# A minibinder against Panheteroptera glutathione transferase

A phenylalanine projects from a helix of the target, a glutathione transferase from Panheteroptera, and all three helices of the 72-residue starting minibinder gather around its ring. Nearby, the binder's C-terminal tail lies along a target loop. The structures and binding effects described here are computed rather than measured, and may be mistaken.

Target sequence: MAEMKDIKLTYFNIMGLGETLRFMLSYMGKEFEDFRIATFQEWITKHKKNMPFGKLPLLEIDGKPYHQTMALCRWLAKKCDLAGDNDDEALEIDMMMDSFSDFRSMVWSYFYNSDKENKQRIRPRIIEEITPFYLKKFDEKIKEEGYLANRKLSWVDIYFVAVLGYFSFMIESDICSTYENIRDLRDRVHAIPNIKKWVERRPETHW

Starting design: SSEEKIKETVKEIADSLEELNSPGSDNSAFAGLTEEDVLEMVKELAENEGISVEEALEKVLQYVKSAEDLIQ

Predicted starting complex, target first:
């Protein structure tokens, strides 16, 4: 069987989007170097210019660089039976992931907004309208199907759960305190043995 | 004055980075940057890329203000 070797993940010293790949690699039982850039100065002076599009995370396998967390998680999922059993199931997974990506883009437009006045202006719509609209739909999907797609575990569940802390930080509220079915999914994903081990040993970060 | 604009921009960068770190995490990549730290970072970038301090200052400001470019 083909085996991935010399796996190195480069990201910031936070969970963020890097945690999606840390969860997937852990789920697969793969050892990897968790390289965390310590400072913003180190990032811009030493690393950013070497990234394909000046962004993180970067995943290196046998020295070959890969990027884009959704593409990578989907690709890894095909290696461990988390990508659906056929094209229809893969479509269901992609529909949910793309819907989450839409939500993520709206939250990002608020959280990373460098114009303080504009950030405050859009905050009510993002936090009070957009966020509960999407989270309620995800919560209801999990309630009815047990998972985000296909009534079984897939990479969109891993991805979604891996970023829950990051999203809770960005929207300034604890998602799992409000949405019980999302909390249940998180607990079930965190209970997966290899993910449980990772969560117990990972560095503590705020987001 | 050019010196005043540099000082103002350095302060803006430091304040913006501190906002990303506002929850007080000691492990954050954005933690603990003083205005002096920001200026050192800018000078290092200028040297590495062979550009002026003013050009590097504007690059760093853009990177901070486009923090979504840090992740994908």
């Amino acid at each position: 069987m083909a085996e991935m070797k010399d796996i190195k993940l480069t990201y910031f010293n936070i969970m963020g989007l890097g945690e999606t790949l840390r969860f997937m690699l852990s789920y697969m039982g793969k050892e990897f170097e968790d390289f965390r850039i310590a400072t913003f100065q180190e990032w811009i002076t030493k690393h950013k210019k070497n990234m394909p599009f000046g962004k993180l995370p970067l995943l290196e396998i046998d020295g070959k660089p890969y990027h884009q967390t959704m593409a990578l998680c989907r690709w890894l999922a095909k290696k461990c039976d988390l990508a659906g059993d056929n094209d229809d199931e893969a479509l269901e997974i992609d529909m949910m992931m793309d819907s989450f990506s839409d939500f993520r883009s709206m939250v990002w437009s608020y959280f990373y907004n460098s114009d303080k006045e504009n950030k405050q202006r859009i905050r009510p719509r993002i936090i009070e309208e957009i966020t509960p609209f999407y989270l309620k739909k995800f919560d209801e999907k999990i309630k009815e199907e047990g998972y985000l797609a296909n009534r079984k575990l897939s990479w969109v569940d891993i991805y979604f759960v891996a970023v829950l802390g990051y999203f809770s930080f960005m929207i300034e509220s604890d998602i799992c305190s409000t949405y019980e079915n999302i909390r249940d999914l998180r607990d079930r994903v965190h209970a997966i043995p290899n993910i449980k081990k990772w969560v117990e040993r990972r560095p503590e970060t705020h987001w | 004055s050019s010196e005043e604009k540099i000082k103002e921009t350095v302060k803006e960068i430091a304040d913006s980075l501190e906002e990303l770190n506002s929850p007080g995490s000691d492990n954050s990549a954005f933690a603990g940057l003083t205005e002096e730290d920001v200026l050192e970072m800018v000078k290092e970038l200028a040297e590495n890329e062979g550009i002026s301090v003013e050009e590097a200052l504007e690059k760093v400001l853009q990177y901070v203000k486009s923090a979504e470019d840090l992740i994908q």

Each trial alters the working design, the best so far, and is compared with it.

## The salt bridges and the tail pocket

Trial 1 combines E19M and D69E, and computed binding stays about level. Binder Glu19 and Asp69 form salt bridges with target Lys116 and Lys55, respectively. In their place, Met19 rests against target Ser114 and Glu69 makes a backbone hydrogen bond to target Lys48. Neither bridge seems essential here, though the new contacts may compensate. The starting design is retained.

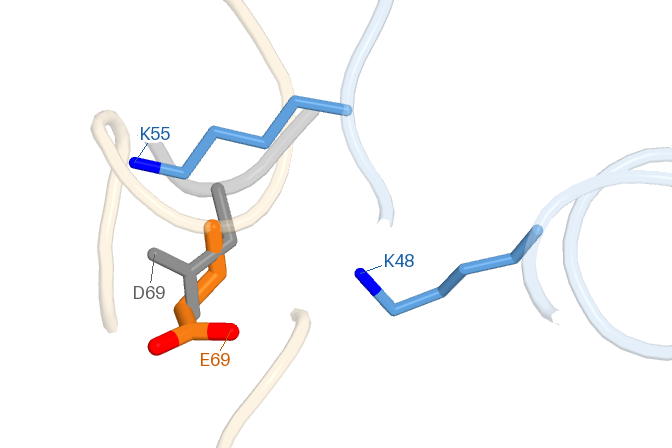
D69E beside target Lys48 and Lys55, with the old side chain gray, the new one orange and target residues blue. In every panel, a dashed line is a polar contact in that particular model; the text goes by what most predictions agree on, which may be fewer bonds.

With V60K and I71Y in trial 2, computed binding goes down. In the working design, Val60 touches target Ile44, and Ile71 sits among target Tyr11, Leu17, Trp108 and Tyr112. The variant cannot be placed reliably. A charge beside a nonpolar patch or a ring too large for the pocket could be responsible, and neither substitution is kept.

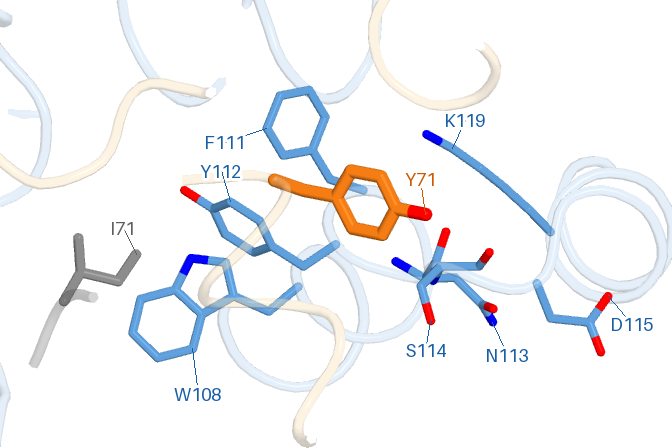
I71Y, with the variant laid onto the earlier design's pose, near target Trp108, Phe111 and Tyr112.

Trial 3 pairs M41R with I71L, and the variant is expected to be a weaker binder. Met41, on the binder's second helix, normally lies against target Phe40, Gln41 and Ile44. Arginine brings charge to that patch, while leucine changes the branching in the tail pocket. With no dependable pose, either could be the cause, and both are dropped.

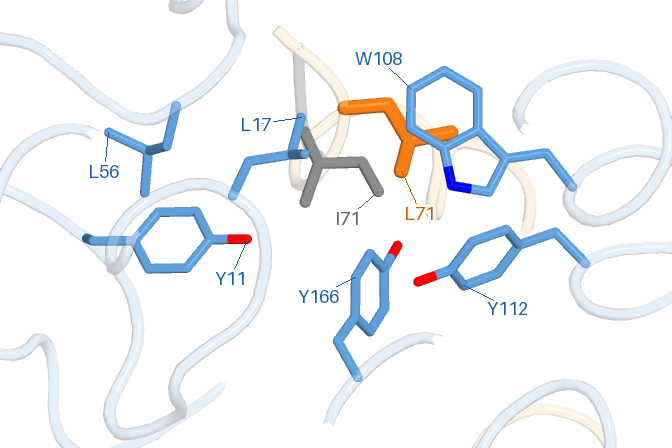
I71L among target Tyr11, Leu17, Trp108 and Tyr112.

## Around target Phe40 and its helix

Trial 4 makes the single substitution A29P, and computed binding goes up sharply. Ala29, in the loop after the binder's first helix, shares a backbone hydrogen bond with target Phe40. Proline preserves that bond and adds contact with target Phe12, Thr39 and Trp207. Its ring probably supplies nonpolar surface while stiffening the loop. Elsewhere, binder Glu19 moves its salt bridge from target Lys116 to Lys119. A29P enters the working design.

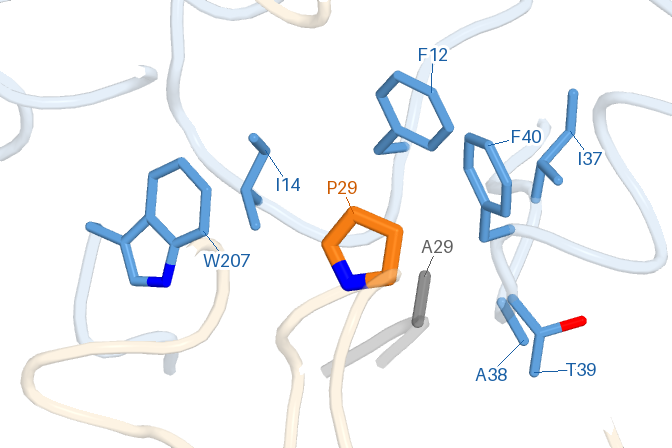
A29P with target Phe12, Thr39, Phe40 and Trp207.

L33V and Y63E come together in trial 5, giving what is expected to be a stronger binder. Tyr63, on the binder's third helix, leans on target Ile44 and Lys48. Glutamate keeps those contacts, reaches target Phe40, hydrogen bonds to target Trp43 and forms a salt bridge with Lys48. In the binder loop, Leu33 only grazes Phe40, and valine makes no lasting contact. The new polar pairing is the likelier explanation, although it is not tested alone. Both substitutions are carried forward.

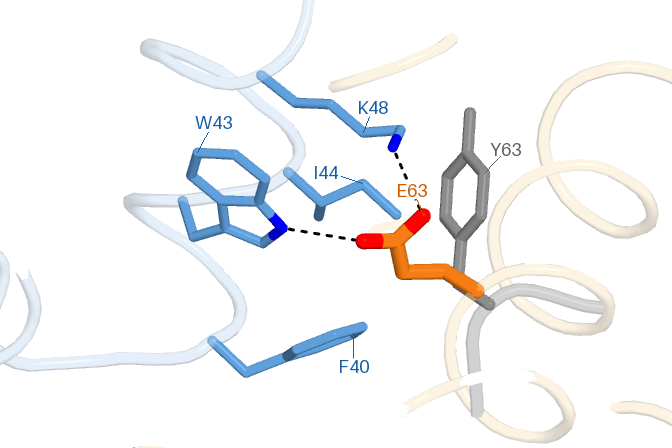
Y63E facing target Phe40, Trp43, Ile44 and Lys48.

Trial 6 introduces L20T and L70E, and computed binding goes down steeply. Binder Leu20 ordinarily meets target Tyr112 and Ser114, while Leu70, at the end of the third helix, lies on target Trp43. The variant's placement is uncertain. Both substitutions remove nonpolar surface, and burying a carboxylate at position 70 could be especially costly. The leucines stay.

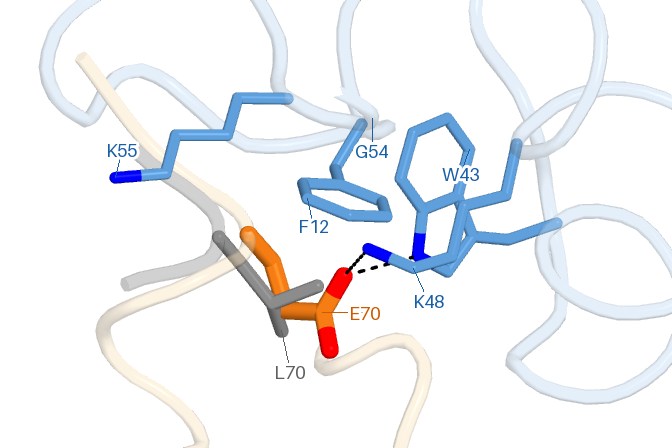
L70E near target Phe12, Trp43, Lys48 and Lys55.

In trial 7, N48G and K59R leave computed binding essentially unchanged. Glycine loses the hydrogen bond from binder Asn48 to the backbone of target Thr45, and binder position 59 skims target Ile44 with either side chain. These contacts appear peripheral, and the working design stands.

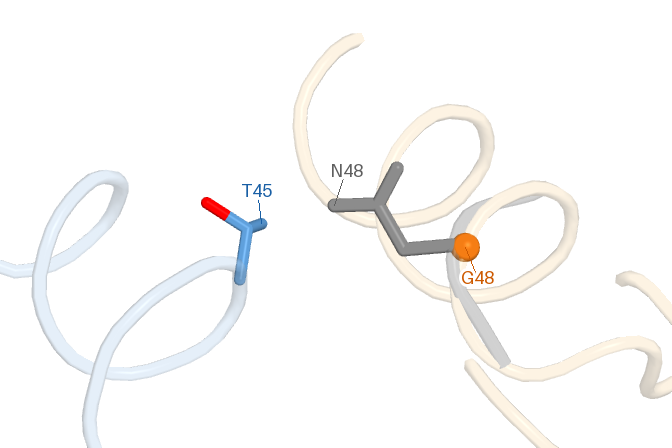
N48G next to target Thr45.

Trial 8 tests M41T alone, and computed binding goes down. Binder Met41 now touches target Phe40 and Gln41, whereas threonine touches Gln41 and Ile44. Binder Val60 shifts from Ile44 to Phe40, and binder Leu45 loses target Thr45. The shorter side chain may cover this helix less well in this setting, so the variant is set aside.

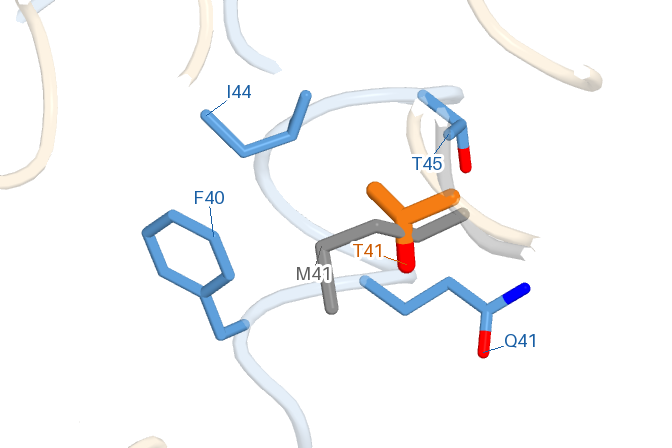
M41T against target Phe40, Gln41, Ile44 and Thr45.

## The tail and the contacts around it

The trial 9 variant, carrying L45F and Q72L, is expected to be a weaker binder. The binder's terminal Gln72 hydrogen bonds with target Leu56, His67, Gln68 and Thr69. Of these bonds, leucine retains only the backbone link to Leu56. On the binder's second helix, Phe45 keeps target Ile44 but loses Thr45. The missing polar network is a plausible cause, though L45F may contribute. Neither is adopted.

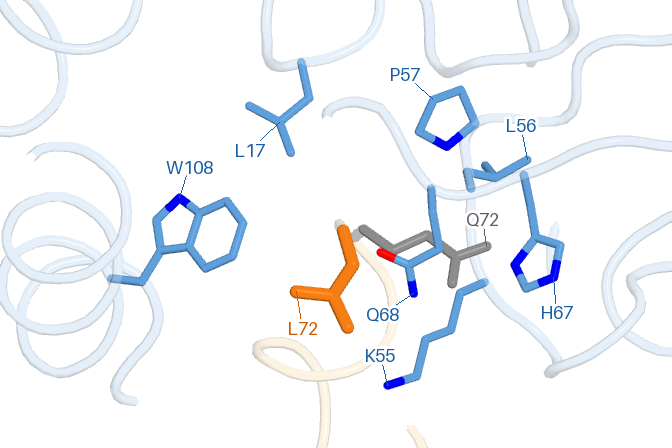
Q72L beside target Lys55, Leu56, His67 and Gln68.

P29N and M41Y, in trial 10, send computed binding far down. Asparagine removes the binder's proline ring from beside target Phe12, Thr39 and Trp207, and tyrosine replaces a flexible methionine next to target Phe40 with a rigid ring. No trustworthy pose emerges to distinguish these effects, and both substitutions are discarded.

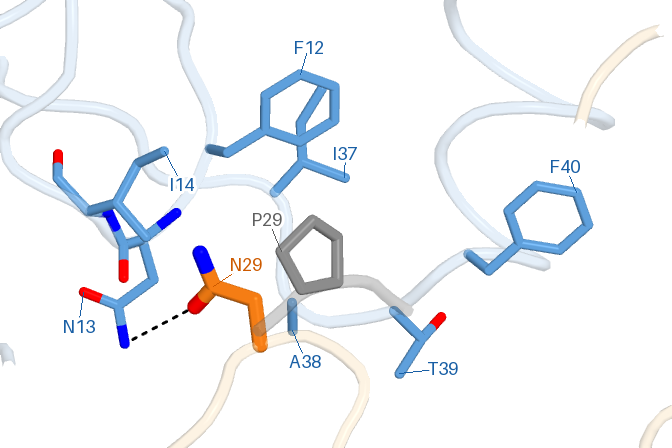
P29N near target Phe12, Thr39 and Phe40.

Trial 11 joins M41T to L70W, and computed binding goes up. Like Leu70, binder Trp70 contacts target Trp43 and bonds to the backbone of target Leu56, but its broad ring also reaches target Phe12 and Phe40. Binder Thr41 keeps methionine's contacts with target Phe40 and Gln41 and adds Ile44. Since M41T alone lowers computed binding in the same working design, the gain points to tryptophan, probably through better filling of the aromatic pocket. Both substitutions join the working design.

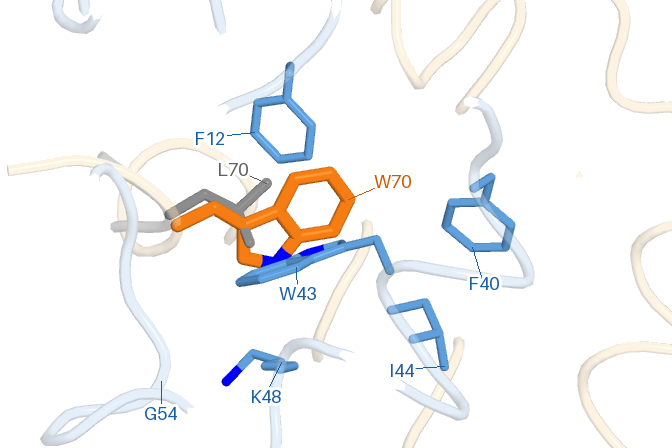
L70W among target Phe12, Phe40 and Trp43.

## The rim and the aromatic surfaces

Trial 12 applies S16L and N48Q, and the result is expected to be a much weaker binder. Binder Gln48 preserves asparagine's hydrogen bond to target Thr45. On the first helix, Leu16 presses against target Ser114, which serine only brushes. Binder Glu19 and Leu20 both lose Ser114, and the salt bridge to target Lys119 disappears. The larger residue may displace its neighbours, but the pair does not isolate it. Neither is kept.

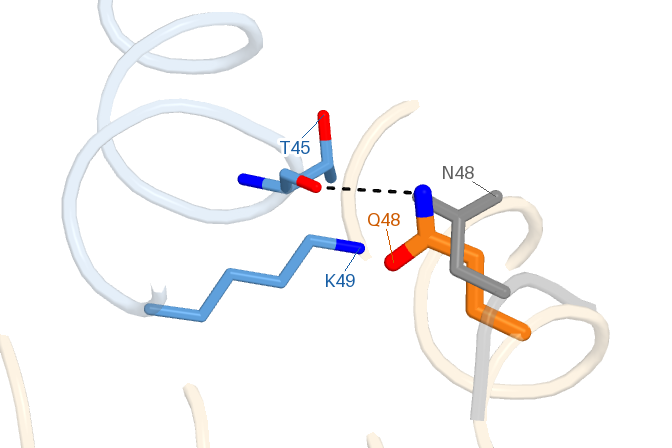
N48Q beside target Thr45 and Lys49.

After S28T and E68Q in trial 13, computed binding goes down markedly. Binder position 28 still meets target Trp207, and position 68 still meets target Trp108 and Tyr112, so the local contacts do not explain the drop. Farther off, the first helix again loses its hold on target Ser114 and the salt bridge to Lys119. The working design is unchanged.

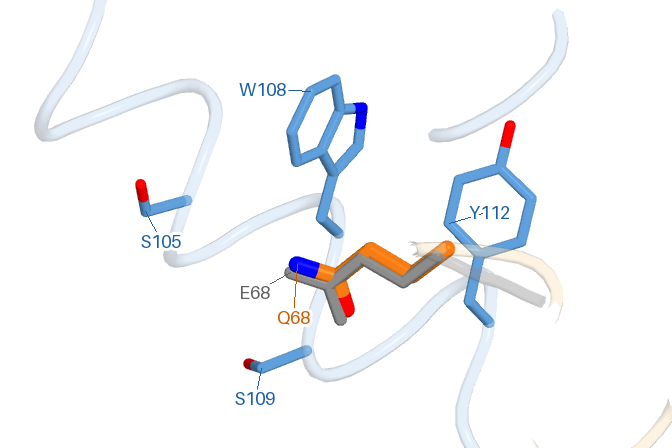
E68Q with target Ser105, Trp108, Ser109 and Tyr112.

W70F is the only substitution in trial 14, and it takes computed binding far down. Binder Phe70 retains target Phe12, Trp43 and the Leu56 backbone bond but no longer reaches target Phe40. Binder Val33 also loses Phe40, and binder Phe30 loses target Tyr112. Although the binder loop regains some hydrogen bonds, the smaller ring apparently cannot span the pocket. Tryptophan stays.

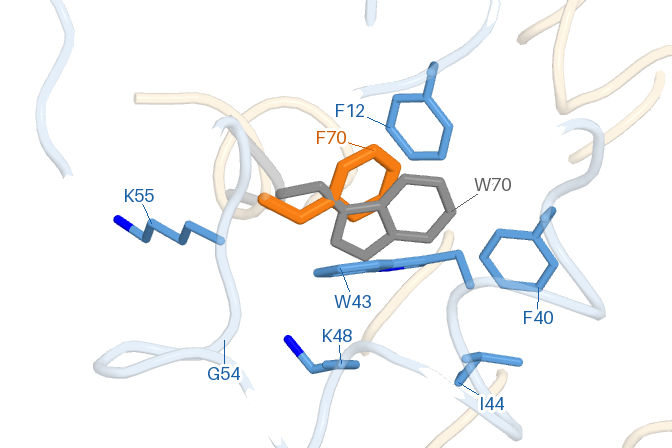
W70F among target Phe12, Phe40 and Trp43.

Trial 15 combines P29W and E40S and is expected to yield a weaker binder. Binder Pro29 at this stage rests on target Phe12, and tryptophan extends to Ile14, Tyr112 and Trp207 as well. Binder Ser40 hydrogen bonds to target Gln41, which glutamate scarcely reaches. Yet the first helix loses its contacts with target Ser114 and its salt bridge to Lys119, suggesting that added contact in one place disturbs the fit in another. Neither substitution is carried forward.

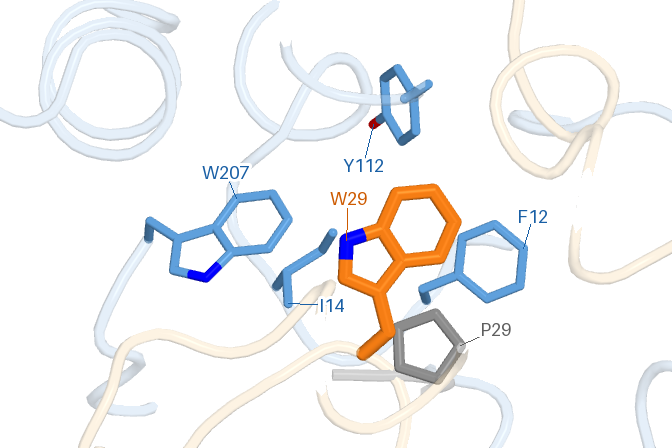
P29W with target Phe12, Ile14, Tyr112 and Trp207.

## The whole interface

The best design overall comes from trial 11 and carries A29P, L33V, M41T, Y63E and L70W. It is expected to be a much stronger binder than the starting design, and its interface is modelled with confidence.

Final design: SSEEKIKETVKEIADSLEELNSPGSDNSPFAGVTEEDVLETVKELAENEGISVEEALEKVLQEVKSAEDWIQ

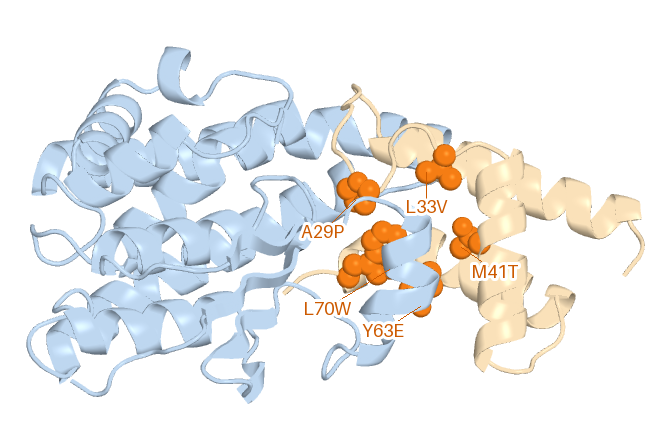
The final complex, with the target pale blue, the binder pale orange and side chains that differ from the start as orange spheres.

The predictions most clearly favor tryptophan at binder position 70, spanning target Phe12, Phe40 and Trp43, and a compact proline at position 29, beside target Phe12. With less certainty, because the evidence comes from paired substitutions, they favor glutamate at 63 opposite target Lys48, isoleucine at 71 against target Tyr11, Trp108 and Tyr112, and glutamine at 72 for hydrogen bonds to target His67 and Gln68. Threonine at binder position 41 is supported only alongside Trp70.

They also favor keeping binder Glu19 and Leu20 seated on the target rim around Ser114 and Lys119, since several variants with lower computed binding lose those contacts. On this evidence, the changes to avoid are a smaller or charged residue at 70, replacement of the loop proline, a nonpolar residue at 72, and extra bulk that gains local contact at the expense of the rim.